An arginine sits on an exposed β-strand of this sulfurtransferase from Bacillales, offering a binder both a positive charge and a long hydrocarbon stem. The site around it spans several strands and a neighboring helix. All structures and effects on binding described here came from computation, not from laboratory tests.

Target sequence: MNYQVLLYYKYTTIDDPEQFAQDHLAFCKAHHLKGRILVSTEGINGTLSGTKEETEQYMAHMHADERFKDMVFKIDEAERTCF

Starting binder, a 94-residue minibinder: QESALEFIRKQLRAFANGRSTPIILEESESDEEARRWIRERAGGRVSSKEAKRLISIMLLIRAAAEQDEGDAEEAREIAEEIVEERIRRILARQ

In silico complex, binder last:
């Protein structure tokens, strides 16, 4: 099974980082993503892993949000999750 | 646009000041070194919640270094200073 590791950061305003983090955690768990993300009022950065399908779903989810529509991901290939 | 290292430094400062929230989706064996580092400096005197937050900061340094931004050693040193400062603040409140 092919796994990918995503790395990203984006300067953007996030009005309620704690609420965003709760919602984002739920999304990531539902999509079986692993990793670490840091959220503040000034932006977001993270490293995530999953299958190619799972990481594509994450990127599509993020790009659907106006705050993150132009977010650029660094994508590395892996044989299994490294988390 | 600022570099990834500059962005990460600002995120770490926001964390140190209580203005950021980590999301943790798995604890793995790669976390073990960060856990040991935190335990050596804080012992059992920080809560499980704070320990998780500190571990997340240490692991996000690794992510910054992997984004091909210059000096991974500098990023590590900065994050260690910020985490040590956070530990001192937590312990001072106890």
């Amino acid at each position: 099974m092919n796994y990918q590791v995503l790395l990203y950061y984006k300067y953007t305003t996030i009005d309620d980082p704690e609420q965003f983090a709760q919602d984002h955690l739920a999304f990531c768990k539902a999509h079986h993503l692993k990793g670490r993300i840091l959220v503040s009022t000034e932006g977001i950065n993270g490293t995530l892993s999953g299958t190619k399908e799972e990481t594509e779903q994450y990127m599509a989810h993020m790009h659907a949000d106006e705050r993150f529509k132009d977010m650029v991901f660094k994508i590395d290939e892996a044989e299994r999750t490294c988390f | 646009q600022e570099s990834a290292l500059e962005f990460i430094r600002k995120q770490l400062r926001a964390f140190a000041n209580g203005r950021s929230t980590p999301i943790i989706l798995e604890e793995s064996e790669s976390d073990e070194e960060a856990r040991r580092w935190i335990r050596e400096r804080a012992g059992g005197r920080v809560s499980s919640k704070e320990a998780k937050r500190l571990i997340s900061i240490m692991l996000l340094i690794r992510a910054a270094a992997e984004q091909d931004e210059g000096d991974a050693e500098e990023a590590r040193e900065i994050a260690e200073e910020i985490v040590e400062e956070r530990i001192r603040r937590i312990l001072a409140r106890q």

The binder's short strand paired with the target strand that carries this arginine, Arg36. Its first helix lay against target Tyr9, Tyr11 and Asn45, and its third ran from Arg36 toward Leu7 and Lys74. Every replacement below was in the binder.

## Design 1: Leu25Gln

With Leu25Gln, predicted binding dropped. Binder Leu25, just past the strand, had nestled against the target's Leu25, Cys28, Lys34 and Gly35, forming a backbone hydrogen bond with the last. The variant could not be placed reliably, but a polar amide probably suited this largely nonpolar patch poorly.

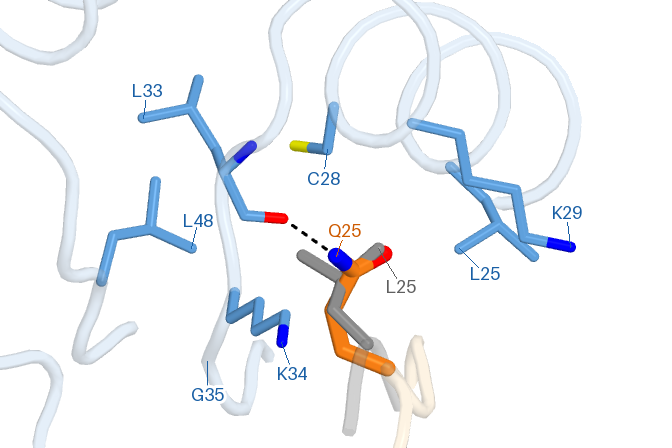
Leu25Gln, with the old side chain in gray, the new one in orange, and target residues including Leu25, Cys28 and Gly35 in blue. Throughout, dashed lines are the polar contacts of just the one model drawn; a bond that most other predictions lack is treated as absent in the text.

## Design 2: Leu60Ser

Leu60Ser weakened the modelled affinity. Leu60, in the binder's third helix, had rested on target Arg36 and Leu38. No dependable arrangement emerged for serine, which was likely too small and polar to cover those side chains.

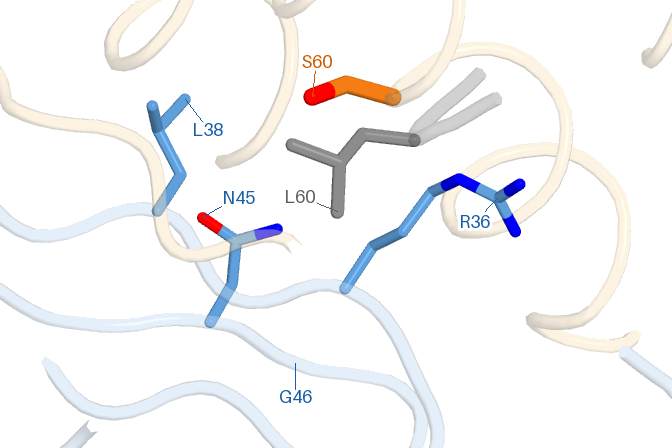
Leu60Ser beside target Arg36 and Leu38.

## Design 3: Ile8Ala

Following Ile8Ala, the complex was predicted to be less stable. Ile8, in the first helix, had made only light contact with target Asn45, which hardly explained the loss. The variant's position on the target was uncertain.

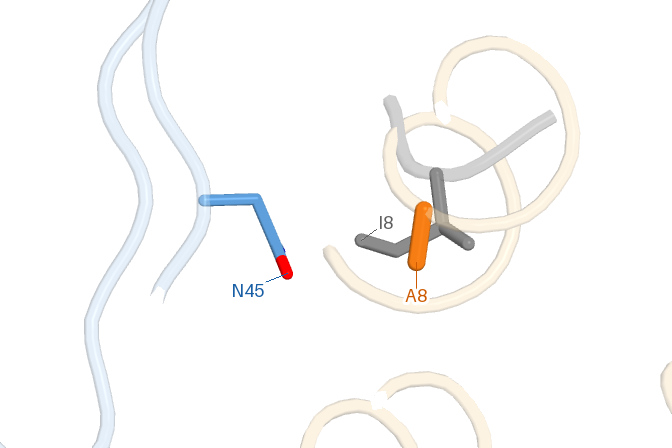
Ile8Ala near target Asn45.

## Design 4: Leu25Lys

As a variant of the best design so far, still the starting one, Leu25Lys was a far weaker predicted binder. Its contacts were unresolved. Lysine would bring a charge to the nonpolar patch that leucine had covered, near target Lys29 and Lys34, which may explain why it fared even worse than glutamine.

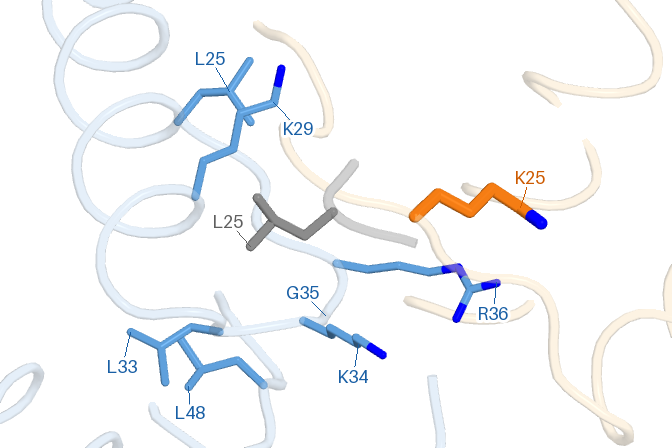
Leu25Lys with target Leu25, Lys29, Lys34 and Gly35.

## Design 5: Asp31Gln

The Asp31Gln variant was expected to bind more loosely. Asp31, in the second helix, had formed a salt bridge with target Arg36. Although no reliable complex was obtained, neutral glutamine could not have supplied that charge pairing.

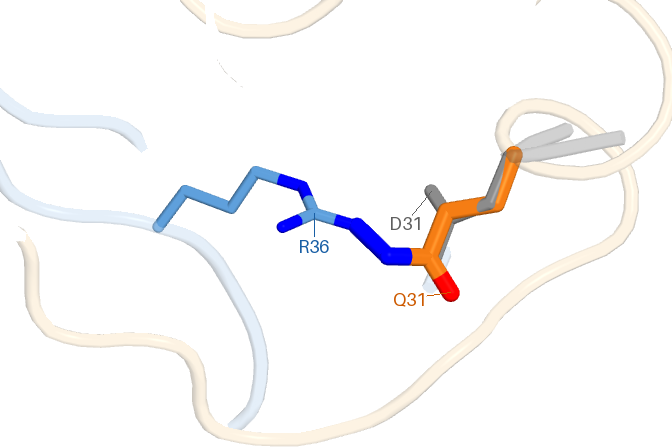
Asp31Gln opposite target Arg36.

## Design 6: Ser20Met and Ile23Leu

When Ser20Met and Ile23Leu were tried together, computed binding fell. Ser20, in the loop before the binder's strand, had touched target Leu38 and Ser40. Ile23, within the strand, had shared backbone hydrogen bonding with target Ile37 and pressed against Ala21, His24 and Leu25. The new arrangement was uncertain, and either methionine's bulk or leucine's different branching could have been responsible.

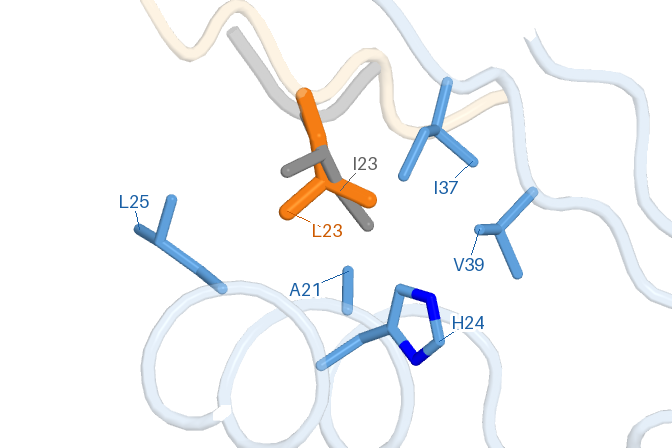
Ile23Leu among target Ala21, His24, Leu25 and Ile37.

## Design 7: Glu2Asp, Ser28Asn and Asp31Glu

Glu2Asp, Ser28Asn and Asp31Glu together lowered the predicted affinity. Glu2, near the binder's N-terminus, had hydrogen-bonded to target Tyr9 and Tyr11, loop residue Ser28 had touched target Phe83, and Asp31 had paired with Arg36. Both acidic replacements kept the charge but altered its reach. Without a trustworthy structure or separate variants, the cause remained open.

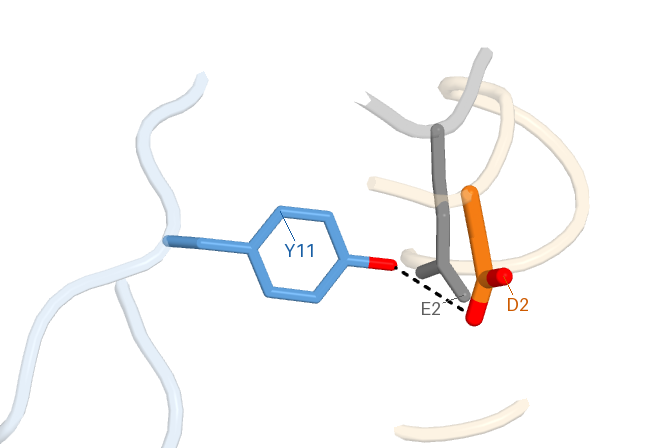
Glu2Asp next to target Tyr11.

## Design 8: Ile23Tyr

After Ile23Tyr, the modelled complex was less stable. Isoleucine had fitted between the target's helix and Ile37. The variant had no well-defined placement, but a large phenol ring plausibly crowded that space and disturbed the strand pairing.

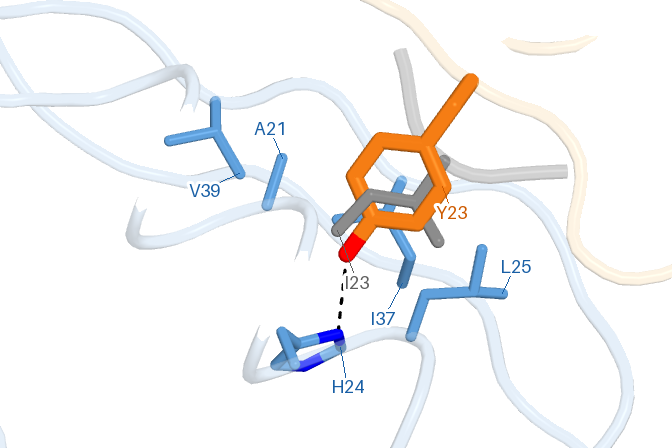
Ile23Tyr with target Ala21, His24, Ile37 and Val39.

## Design 9: Leu60Arg

Leu60Arg made a weaker predicted binder than the best design so far. Its contacts could not be established, though it would set a positive charge where leucine had met target Arg36 and Leu38. Taken with the serine result, this suggested a need for nonpolar bulk here.

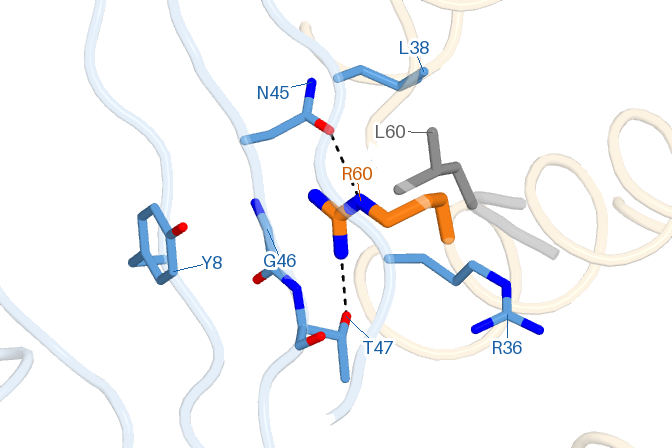
Leu60Arg near target Arg36, Leu38 and Thr47.

## Design 10: Leu59Tyr and Gln67Val

With Leu59Tyr and Gln67Val, the binder was predicted to hold the target more loosely. Both positions lay in the third helix, where Leu59 had met target Arg36 and Gln67 had reached Leu7 and Tyr9. Valine is shorter and less suited to helices, while tyrosine adds bulk, but the poorly determined complex did not single out either.

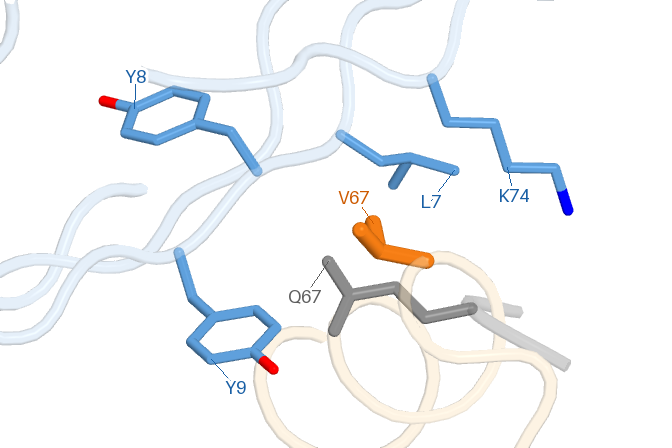
Gln67Val facing target Leu7, Tyr9 and Lys74.

## Design 11: Ile23Ala

Predicted binding declined with Ile23Ala, which also lacked a reliable placement. A methyl group probably left the space between the target's helix and Ile37 underfilled. Since tyrosine had also done worse, position 23 appeared to need a closely matched size.

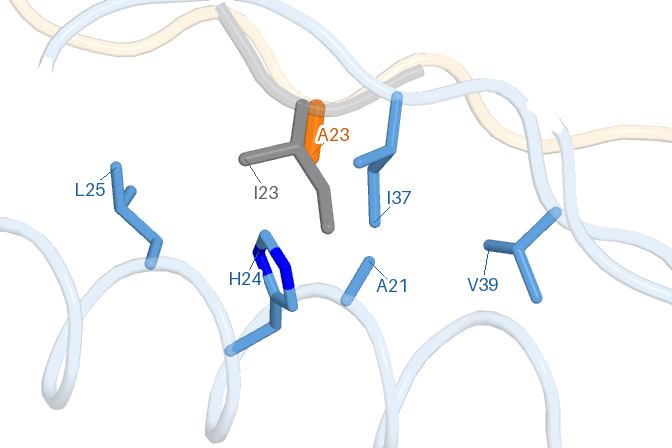
Ile23Ala with target Ala21, His24, Leu25 and Ile37.

## Design 12: Ser20Ala

Ser20Ala improved the predicted affinity and became the best design so far. Alanine touched target Leu38 and Ser40 just as serine had, while a hydrogen bond from the backbone of binder Glu66 to target Lys74 disappeared. The contacts did not explain the gain, though removing a hydroxyl beside a leucine may have made burial easier.

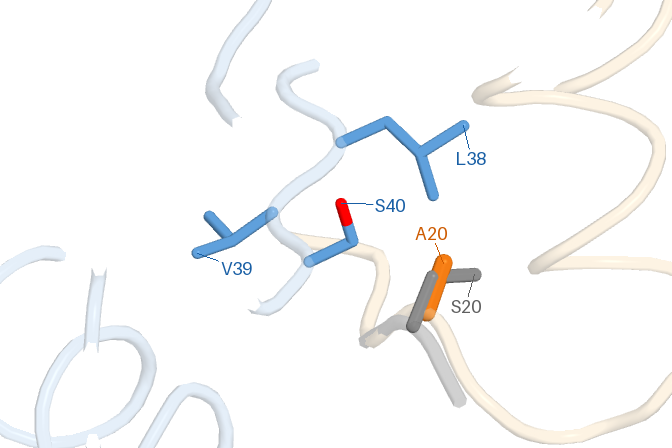
Ser20Ala beside target Leu38, Val39 and Ser40.

## Design 13: Ile8Ala, Thr21Val and Leu59Glu

Following Ile8Ala, Thr21Val and Leu59Glu, the computed complex was more stable, and all three were carried forward with Ala20.

In the binder's strand, Val21 kept threonine's backbone pairing with target Val39 and its contact with Ala21, and also reached Pro17 and Glu18. Exchanging a hydroxyl for a methyl plausibly suited that helix surface. Glu59 lay against target Arg36 as leucine had, bringing a complementary charge but no salt bridge. Ala8, like isoleucine, only grazed Asn45. Around target Leu38, binder Ile57 gained contact while Ala20 and Pro22 lost it.

No single replacement could be credited. Ile8Ala had been unfavorable alone in the starting binder, so its cost was either outweighed or dependent on context.

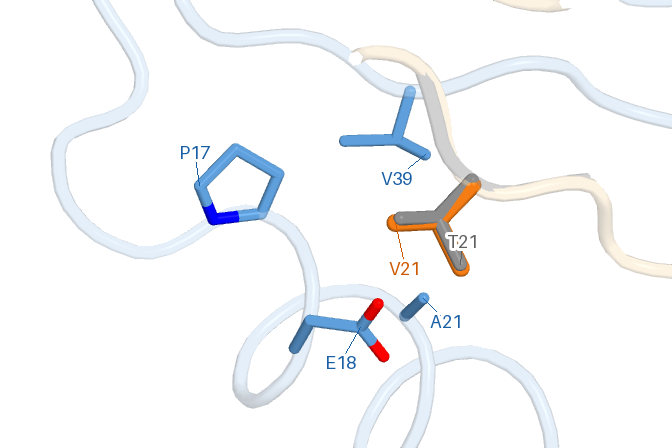
Thr21Val with target Pro17, Glu18, Ala21 and Val39.

## Design 14: Leu12Ala and Gln67Tyr

The variant with Leu12Ala and Gln67Tyr was a far stronger predicted binder and became the best design so far. Position 12, in the first helix, only skimmed target Leu38 before and after. Gln67 had by then been touching target Leu7 and Lys74. Tyrosine kept those contacts, spread onto Tyr8 and Tyr9, and hydrogen-bonded to the backbone of Val72.

Elsewhere, binder Pro22 regained target Leu38, Glu26 met Lys34, and the salt bridge from Asp31 to Arg36 was back. A broad ring with a polar tip offered a plausible explanation, although neither replacement was tested alone.

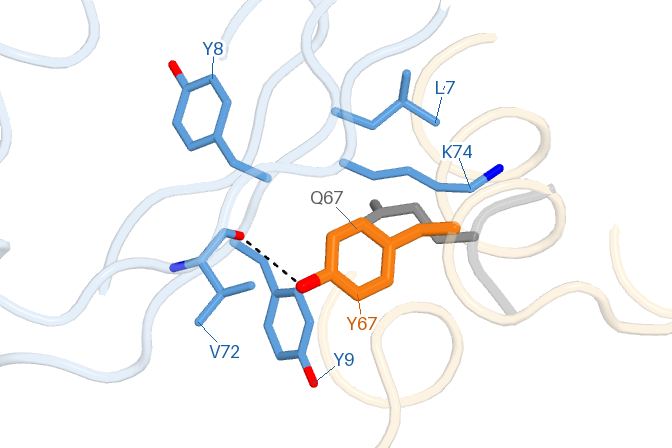
Gln67Tyr among target Leu7, Tyr8, Tyr9, Val72 and Lys74.

## Design 15: Ser30Val and Tyr67His

With Ser30Val and Tyr67His, the binder was expected to bind about as tightly as the best design so far, and the pair was not kept. Position 30, in the second helix, made no lasting target contact in either form. His67 retained target Leu7 and Lys74 but gave up Tyr8, Tyr9 and the bond to Val72, and binder Asp31 lost its salt bridge. The unchanged outcome suggested that a smaller ring could serve and that tyrosine's extra contacts were not essential.

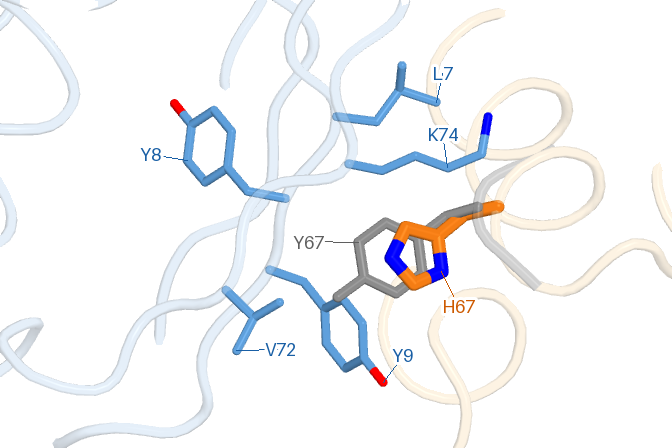
Tyr67His with target Leu7, Tyr9, Val72 and Lys74.

## Design 16: Phe7Trp, Pro22Phe and Glu66Tyr

When Phe7Trp, Pro22Phe and Glu66Tyr were combined, modelled binding dropped sharply. Phe7, in the first helix, had lain across target Tyr9 to Tyr11 and Glu42 to Asn45. Tryptophan kept most of this, losing Lys10 and meeting Ile44 through a hydrogen bond to its backbone. In the binder's strand, Phe22 added target Ile37 to proline's contact with Leu38. In the third helix, Tyr66 left target Leu7, touched Lys74 and replaced a like-charge approach to Asp76 with a hydrogen bond.

Binder Glu59 gained a salt bridge to target Arg36 as Asp31 lost its own, and binder Leu25 and Ile57 lost contact with Gly35 and Leu38, respectively. The new contacts looked attractive, so three larger rings may have strained the overall fit.

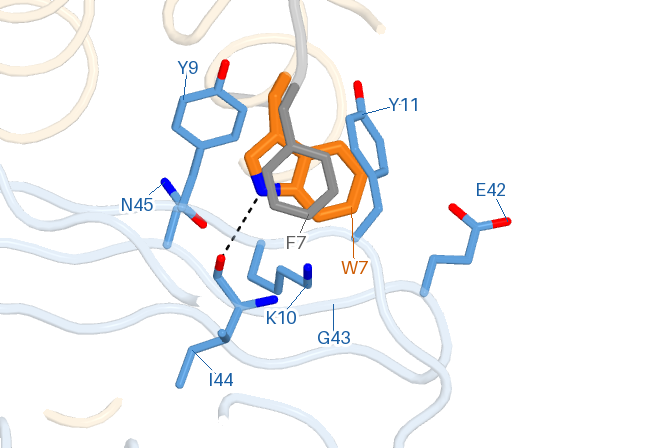
Phe7Trp with target Tyr9, Tyr11, Ile44 and Asn45.

## Design 17: Phe7Gln and Glu26Tyr

Phe7Gln with Glu26Tyr greatly weakened the predicted affinity. Gln7 still touched target Tyr9 and Tyr11 but lost Lys10 and the whole stretch from Glu42 to Asn45. Tyr26, in the loop after the binder's strand, kept glutamate's contact with target Lys34, reached Phe83 and used its backbone to hydrogen-bond to Arg36. Losing the phenyl ring seemed the likelier cause, though removing an acid beside Lys34 could also have mattered.

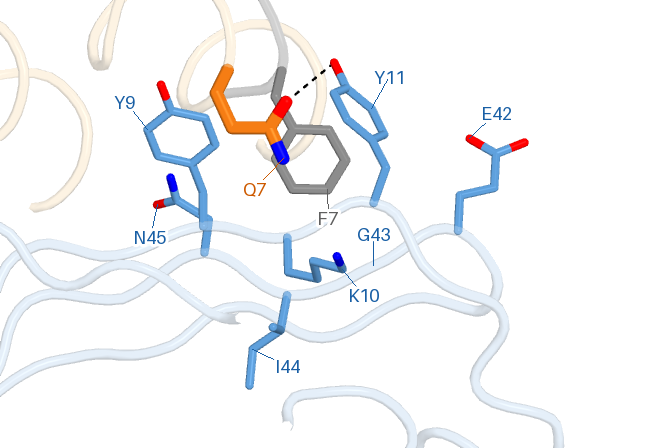
Phe7Gln with target Tyr9, Lys10, Tyr11 and Asn45.

## Design 18: Glu66Asp

Following Glu66Asp, the predicted complex was about equally stable, and glutamate was retained. Aspartate lost contact with target Leu7 and gained a bond from its backbone to Lys74, but remained close to the like-charged Asp76. Binder Tyr67 lost Tyr8 and its bond to Val72, again suggesting that those contacts were dispensable.

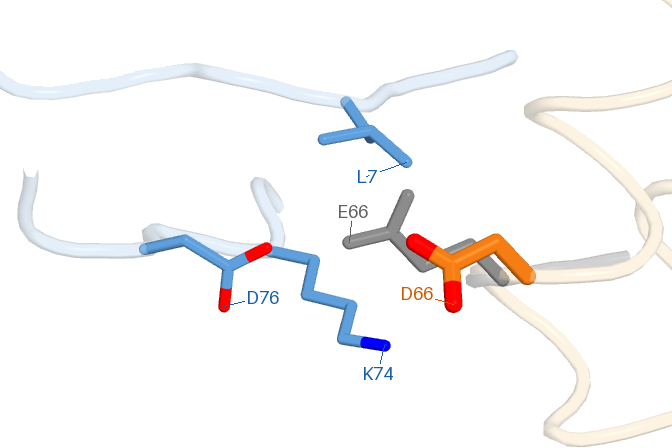
Glu66Asp near target Leu7, Lys74 and Asp76.

## What the predictions favored

Design 14 was the best overall, with a confidently modelled interface and far stronger predicted binding than the start. It carried Ile8Ala, Leu12Ala, Ser20Ala, Thr21Val, Leu59Glu and Gln67Tyr.

Final sequence: QESALEFARKQARAFANGRAVPIILEESESDEEARRWIRERAGGRVSSKEAKRLISIMELIRAAAEYDEGDAEEAREIAEEIVEERIRRILARQ

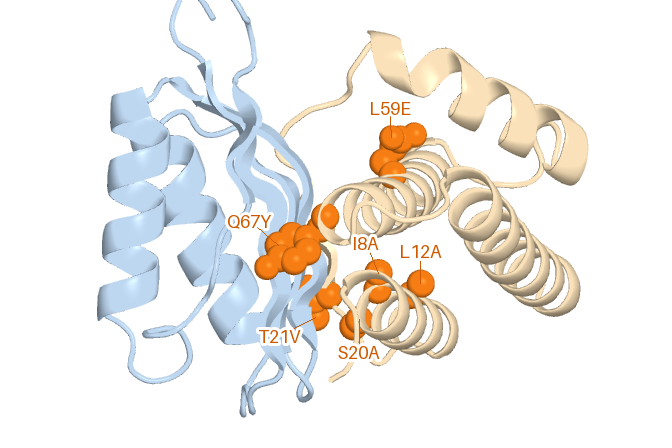
The final complex, with the target in pale blue, the binder in pale orange and the side chains that differ from the start as orange spheres.

The predictions favored backbone pairing with target Gly35, Ile37 and Val39, supported by closely fitting nonpolar side chains. On the binder these were isoleucine at 23, leucine at 25 and, less certainly, valine at 21, preceded by a small alanine at 20. Around target Arg36, they favored leucine at binder position 60 and aspartate at 31, although that salt bridge came and went.

On the first helix, phenylalanine at 7 covered the surface around target Tyr9 and Tyr11, and both designs that replaced it fared far worse, albeit with other changes. Binder Gln11, never varied, hydrogen-bonded to target Leu38, Ser40, Gly43 and Asn45. On the third helix, a ring at 67, tyrosine or histidine, appeared to suit target Leu7 and Lys74.

The predictions argued against polar or positive side chains at binder positions 25 and 60, a much larger or smaller residue at 23, a neutral amide at 31, and adding several bulky rings at once, even when they made new contacts.